Editing a nanobody against a mycobacterial DUF732 protein

The target was a DUF732 domain-containing protein from the Mycobacterium ulcerans group, possibly a single domain of it.

Target sequence: MPTHDAFLVALGKAGITYPDAARAIAAAKWICQQVNNGTQTVDVVKQVQSSNSGLQEDGAAKFTAIAANAYCPAILSGHGANPPG

Starting nanobody, numbered sequentially along the chain: QVQLQESGGGLVQAGGSLRLSCAASGSSGIILLWGWYRQAPGKQRELVAAIFRGGSALYANSVKGRFTISRDNAANTVYLQMNSLKPEDTAVYYCNVLSVVERGYPDFYWGQGTQVTVSS

Backbone model:
Amino acid sequence: MPTHDAFLVALGKAGITYPDAARAIAAAKWICQQVNNGTQTVDVVKQVQSSNSGLQEDGAAKFTAIAANAYCPAILSGHGANPPG
Amino acid sequence: QVQLQESGGGLVQAGGSLRLSCAASGSSGIILLWGWYRQAPGKQRELVAAIFRGGSALYANSVKGRFTISRDNAANTVYLQMNSLKPEDTAVYYCNVLSVVERGYPDFYWGQGTQVTVSS
């Protein structure tokens, strides 16, 4: 609801293409669920890459960061994202 | 808005080490992702390593176990420790950040690059 336009604009700036906006947004929300559940971000990036065959590791990392900014802002402040070490 | 200053490149013998630094200044924005990229002559620019604001890091397969990306939160600086260097690591290395400035969309900023040359 809040930031779909900002998310999609940032993907465009990153050169990331997607089949449609709804799928991109759903993937972003899924990313946030994984990070909030404690999955390491690097593993989430790999899953994003494997699910989007045209997306290189670089694009998957950018997508993940852009998605987190839009839908899981706690990562931006470090809250709830405190790494194990 | 965000200015990036890379340092630490140079000439090194194979098997040696270098530490690259990239300091960000000039903005109160939030950096979401730091990245190190490299471009060798005749090749496309490629991701070497990236570190998210939360500390999670990823690496290209060709550098895993040899390179370590890290950040200094207080210094607003990212580092790339490069060990066991090989001639194929020879490239210009670029720092890249994805940053959000106040009331803006996320955007990308690039450093000017630093040459790393690994002799056999």
């Amino acid at each position: 609801m809040p930031t779909h336009d900002a998310f999609l604009v940032a993907l465009g700036k990153a050169g990331i293409t997607y089949p449609d906006a709804a799928r991109a947004i759903a993937a972003a929300k899924w990313i946030c669920q994984q990070v909030n559940n404690g999955t390491q971000t690097v593993d989430v990036v790999k899953q994003v890459q494997s699910s989007n065959s045209g997306l290189q590791e670089d694009g998957a990392a950018k997508f993940t960061a852009i998605a987190a900014n839009a839908y899981c802002p706690a990562i931006l402040s470090g809250h709830g994202a405190n790494p194990p070490g | 808005q965000v200015q990036l200053q890379e340092s630490g490149g140079g000439l090194v013998q194979a098997g040696g080490s270098l530490r690259l630094s990239c300091a960000a200044s000039g903005s109160s924005g939030i950096i979401l992702l730091w990245g190190w990229y490299r471009q060798a002559p005749g090749k496309q620019r490629e991701l070497v390593a990236a570190i998210f604001r939360g500390g999670s890091a990823l690496y290209a397969n060709s550098v895993k176990g040899r390179f370590t990306i890290s950040r200094d939160n207080a210094a607003n600086t990212v580092y790339l420790q490069m060990n066991s260097l090989k001639p194929e690591d020879t490239a210009v290395y670029y720092c890249n950040v994805l940053s959000v400035v106040e009331r803006g969309y996320p955007d990308f900023y690039w450093g000017q690059g630093t040459q790393v040359t690994v002799s056999s």

All structures and binding effects here are computed estimates, and confirming them would take experiments.

Design 1. The first edit put tryptophan in place of the nanobody's Leu98, a CDR3 residue that rested against Ile66 in a target helix. Predicted binding was far weaker than for the starting design, which remained the running best. The variant had no reliable placement on the target. A bulky indole may not have fitted where leucine did.

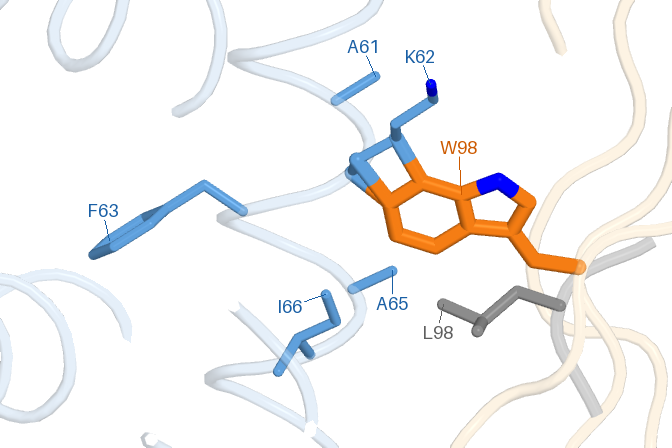
Tryptophan in place of Leu98 near the target's Lys62, Ala65 and Ile66, with the old side chain gray, the new one orange and target residues blue. Only one of the repeated predictions is pictured each time, with dashes for its possible hydrogen bonds; a bond that most other predictions lack is treated as absent in the text.

Design 2. In CDR1, glutamine went in place of Leu32, which touched the target's Asn69 and Leu76. This design came out far behind in the prediction, and its position on the target was uncertain. Glutamine is polar and flexible, and probably could not reproduce the snug fit of one leucine against another.

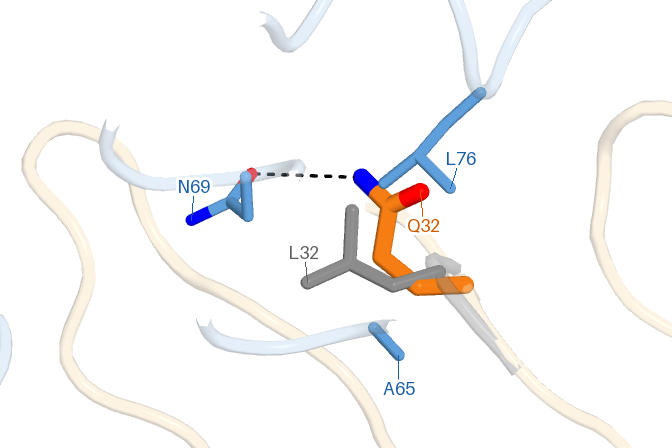
Glutamine in place of Leu32, with the target's Ala65, Asn69 and Leu76.

Design 3. Next came tryptophan in place of Leu33, the neighboring CDR1 residue, which lay against the target's Ala61 and Lys62. Computed binding went down sharply, and no trustworthy complex emerged. Alanine lets a partner approach a helix closely, so a much larger side chain may have held the surfaces apart.

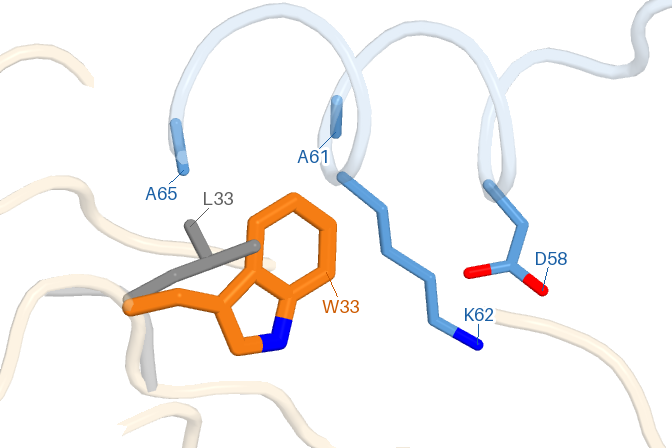
Tryptophan in place of Leu33, overlaid on the earlier design's pose beside the target's Asp58, Ala61, Lys62 and Ala65.

Design 4. The nanobody's CDR2 received histidine in place of Phe52, whose ring covered the target's Thr41, Val45, Ala61, Thr64 and Ala65. Predicted binding was much weaker, with no dependable binding mode. That patch is rich in methyl groups, and a smaller, polar ring likely matched it less well than phenylalanine.

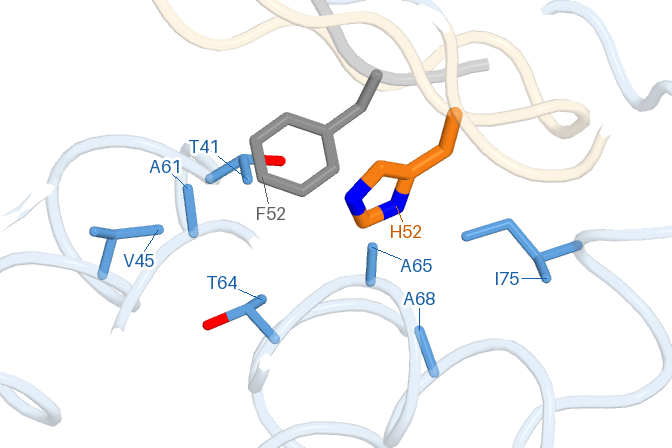
Histidine in place of Phe52 among the target's Thr41, Val45, Ala61, Thr64 and Ala65.

Design 5. The same position was tried with tryptophan in place of Phe52, the ring spanning that patch of target valine, alanines and threonines. It came out behind in the prediction, though by less than histidine, and its placement was also doubtful. Tryptophan may have kept more of the nonpolar character while being too large for the space.

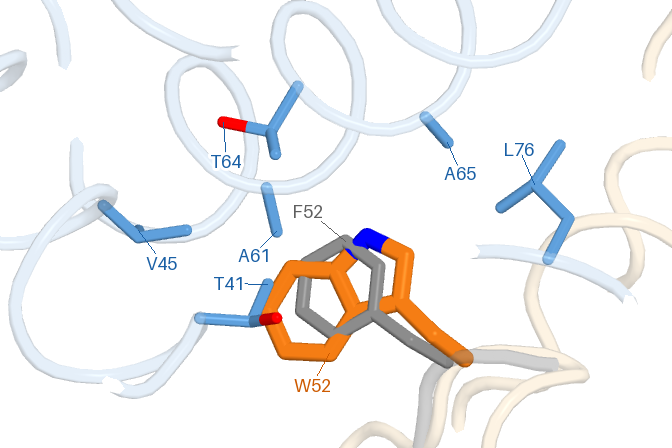
Tryptophan in place of Phe52, with the target's Thr41, Val45, Ala61, Ala65 and Leu76.

Design 6. Further along CDR2, phenylalanine went in place of Ser56, which touched the target's Thr41. Computed binding went down steeply, and the nanobody found no convincing position. Serine was already in contact despite its small size, so there was perhaps little room for a ring.

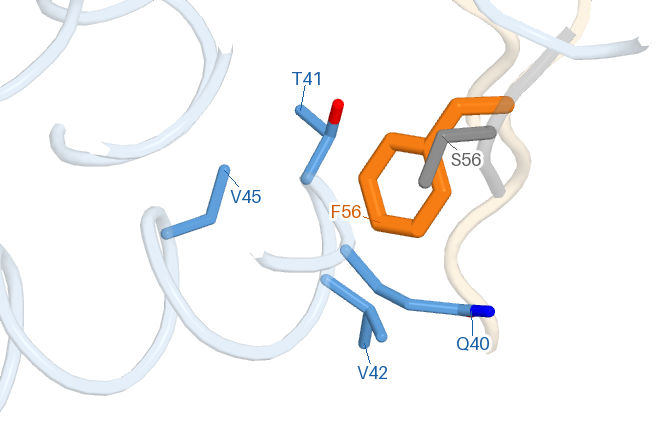
Phenylalanine in place of Ser56 near the target's Gln40, Thr41, Val42 and Val45.

Design 7. This design had serine in place of Leu98, the CDR3 partner of the target's Ile66. It came out far behind in the prediction, without a reliable complex to inspect. Since both a larger and a smaller residue had fared badly, the site seemed to need a nonpolar side chain of about leucine's size.

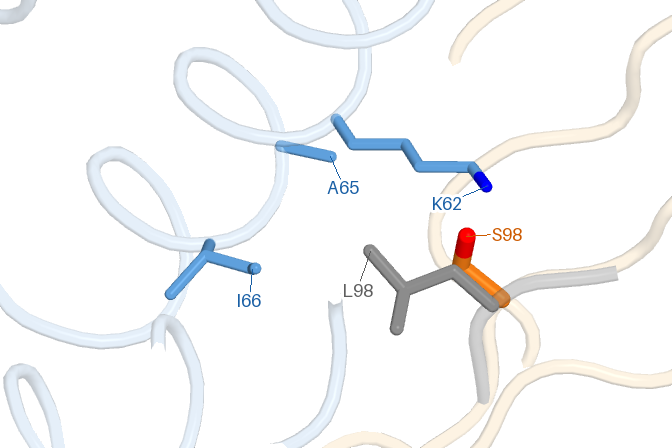
Serine in place of Leu98, with the target's Lys62, Ala65 and Ile66.

Design 8. The edit was tyrosine in place of Asp107, a CDR3 residue that lay against the target's Lys13 and formed a salt bridge with it. Predicted binding was far weaker, and the arrangement of the two proteins was unresolved. Tyrosine removed a complementary charge and added bulk that might have disturbed the loop, and these effects could not be separated.

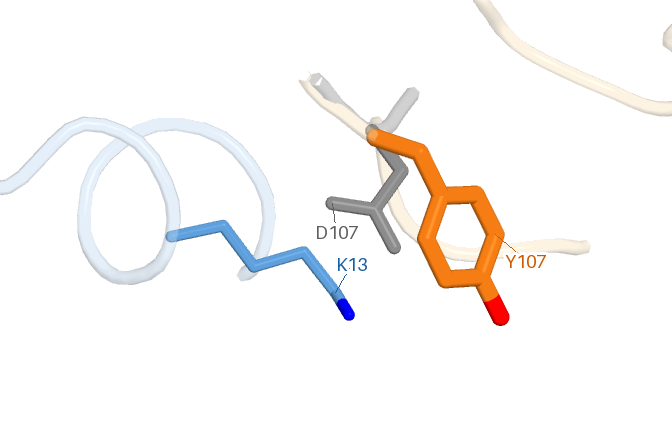
Tyrosine in place of Asp107, overlaid on the earlier design's pose beside the target's Lys13.

Design 9. Also in CDR3, glutamate went in place of Tyr105, which leaned on Ala6 and Val9 in the target's first helix. Computed binding went down, so the starting design was still the running best. The variant could not be placed with confidence. Losing the ring's nonpolar contact may have mattered in this version of the interface, though that was only a guess.

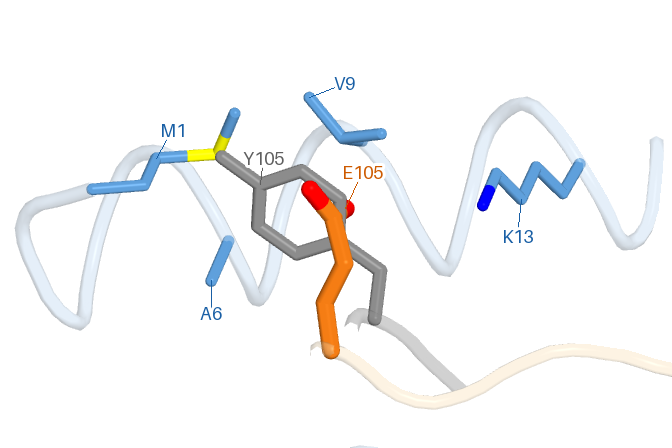
Glutamate in place of Tyr105, with the target's Met1, Ala6, Val9 and Lys13.

Design 10. CDR2 received asparagine in place of Gly54, which had no consistent contact with the target. This design came out ahead in the prediction and became the running best. Asn54 hydrogen-bonded to the target's Thr41 and to the backbone of Ile75, and it also touched Leu76. An amide can both donate and accept hydrogen bonds, which probably let it link target groups that glycine could not reach.

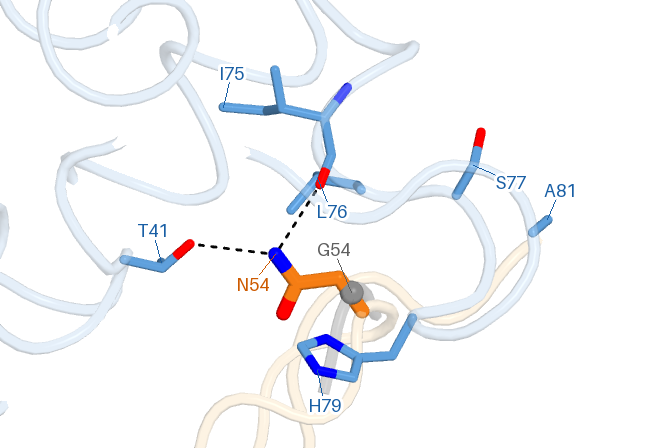
Asparagine in place of Gly54 near the target's Thr41, Ile75, Leu76 and His79.

Design 11. With Asn54 carried forward, glutamate was tried again in place of Tyr105, the CDR3 residue over the target's Ala6 and Val9. Predicted binding was about the same as for the running best, and the edit was not kept. Glu105 touched both target residues, as tyrosine had. The added CDR2 hydrogen bonds may have made the complex more forgiving, a reminder that an edit's effect can depend on the rest of the design.

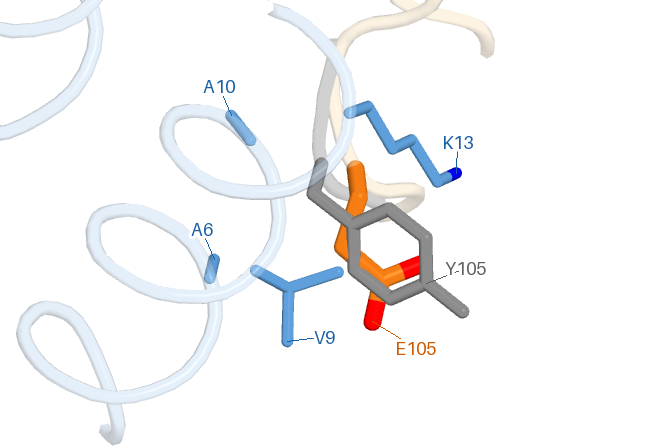
Glutamate in place of Tyr105, with the target's Ala6, Val9, Ala10 and Lys13.

Design 12. Next was valine in place of Pro106, which sat against the target's Ala10. Computed binding went up, and this design, carrying Asn54 and Val106, became the running best. Valine kept the Ala10 contact, and its backbone hydrogen-bonded to the target's Lys13. The backbone of the nanobody's Gly104 gained a hydrogen bond to the target's Asn69, while the nanobody's Asp107 lost its packing against Lys13 but kept the salt bridge. Removing proline's ring probably let CDR3 settle into a better shape for backbone hydrogen bonding.

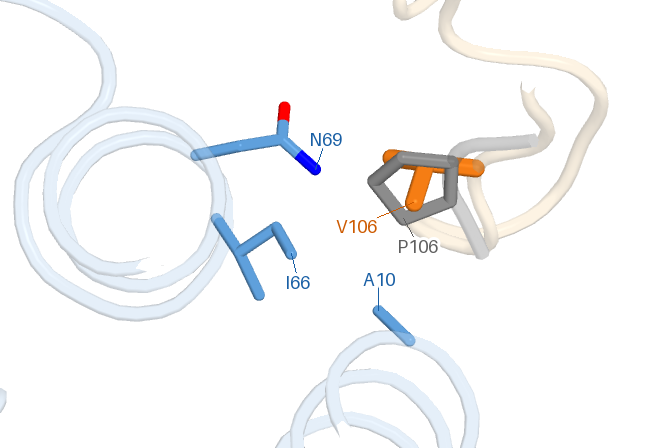
Valine in place of Pro106 near the target's Ala10, Ile66 and Asn69.

Design 13. Back in CDR1, phenylalanine went in place of Leu32, the contact for the target's Asn69 and Leu76. Predicted binding was much weaker than for the running best. Phe32 reached the same residues, but the nanobody shifted: its Leu58 came off the target's Val45, and its Tyr105 came off the target's Val9. The ring apparently fitted only at the expense of contacts elsewhere. Together with the glutamine result, this suggested that both shape and nonpolar character mattered here.

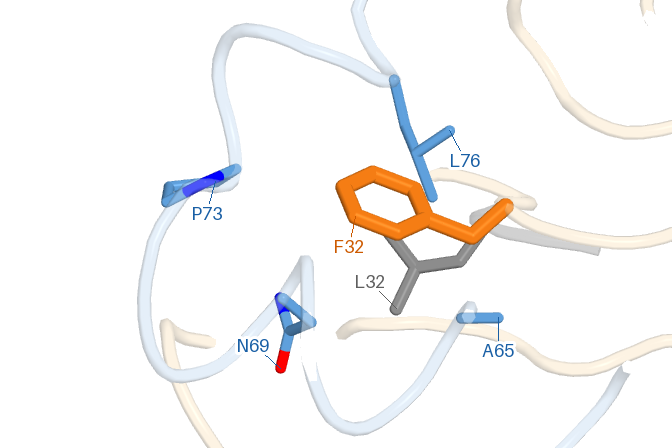
Phenylalanine in place of Leu32, with the target's Ala65, Asn69, Pro73 and Leu76.

Design 14. This edit put aspartate in place of Asn54, which hydrogen-bonded to the target's Thr41 and Ile75 backbone and touched Leu76. It came out far behind in the prediction. Asp54 bonded to the side chain and backbone of Thr41 and touched His79 in a target loop, but lost Ile75 and Leu76. The nanobody's Phe52 also left the target's Thr64 and Ala65, and its Ser56 left Thr41. Aspartate cannot donate a hydrogen bond to a backbone carbonyl, so it likely found other partners and pulled CDR2 out of position.

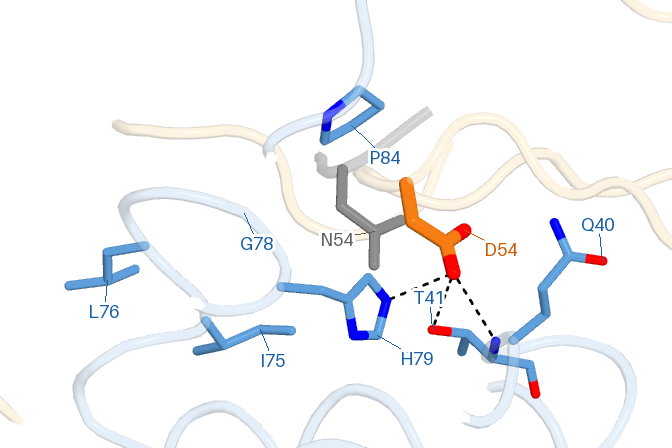
Aspartate in place of Asn54 near the target's Thr41, Ile75, Leu76 and His79.

Design 15. In CDR3, valine went in place of Ser99, which made no lasting contact with the target. Computed binding held roughly level, and the running best stayed. Val99 made no lasting contact either. The salt bridge from the nanobody's Asp107 to the target's Lys13 disappeared, which suggested that this bridge was not essential here and might not alone explain design 8.

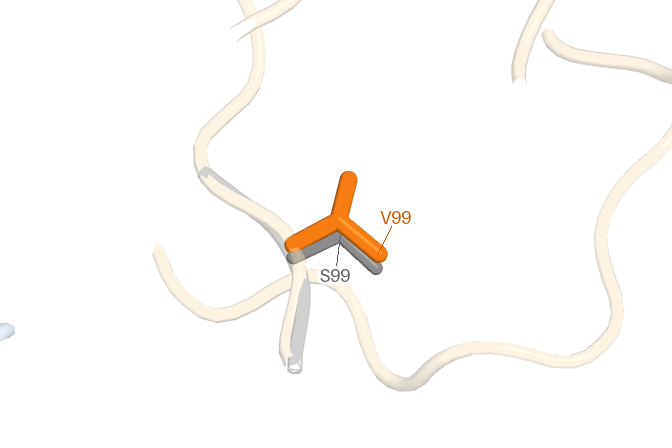
Valine in place of Ser99, with no target residue close enough to be drawn.

Design 16. The edit was serine in place of Arg53, a CDR2 residue that touched the target's Leu76 and hydrogen-bonded to its backbone. Predicted binding was essentially unchanged, and arginine was retained. Ser53 made the same contacts, so arginine's length and positive charge seemed to add little.

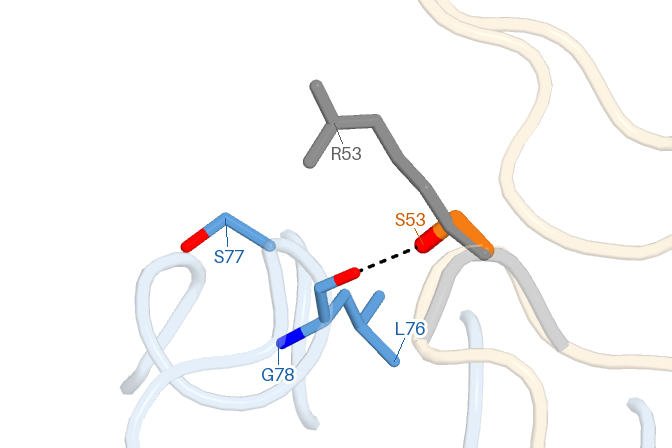
Serine in place of Arg53 beside the target's Leu76, Ser77 and Gly78.

Design 17. This design had leucine in place of Tyr105, which in the running best hydrogen-bonded to the target's Asp5 as well as touching Ala6 and Val9. It came out about even in the prediction and was not kept. Leu105 had no consistent target contact, and the hydrogen bond from the nanobody's Gly104 to the target's Asn69 was gone. The contacts did not explain why these losses cost so little.

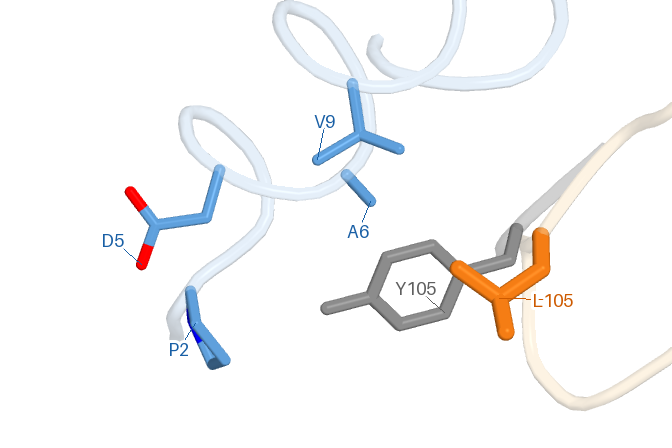
Leucine in place of Tyr105, with the target's Pro2, Asp5, Ala6 and Val9.

The best design overall was design 12, with asparagine in place of Gly54 and valine in place of Pro106. Its predicted binding was far stronger than that of the starting nanobody, although confidence in the modelled interface was only moderate.

Final sequence: QVQLQESGGGLVQAGGSLRLSCAASGSSGIILLWGWYRQAPGKQRELVAAIFRNGSALYANSVKGRFTISRDNAANTVYLQMNSLKPEDTAVYYCNVLSVVERGYVDFYWGQGTQVTVSS

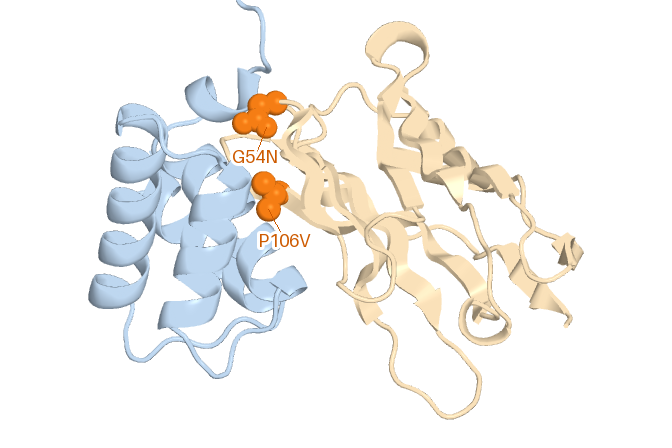
The whole final complex, with the target pale blue, the nanobody pale orange and the side chains of Asn54 and Val106 as orange spheres.

For this largely helical target surface, the predictions favor a closely fitted nonpolar core. On the nanobody, that means Phe52 over the target patch around Val45, Ala61 and Ala65, with Leu32 against the target's Leu76, Leu33 against Ala61 and Lys62, and Leu98 near Ile66. The nanobody's Leu47, Leu58 and Phe108 also make contact but were not varied.

Around that core, the predictions favor well-placed hydrogen bonds. Nanobody position 54 suits a neutral asparagine linking the target's Thr41 and Ile75, and position 106 suits valine over proline, with its backbone engaging the target's Lys13. The nanobody's small Ser56 and acidic Asp107 are best kept, while its positions 53, 99 and 105 look more tolerant once the favorable edits are present. The changes to avoid are bulkier rings at nanobody positions 32, 33, 52, 56, 98 and 107, polar replacements at 32, 52 and 98, and aspartate at 54.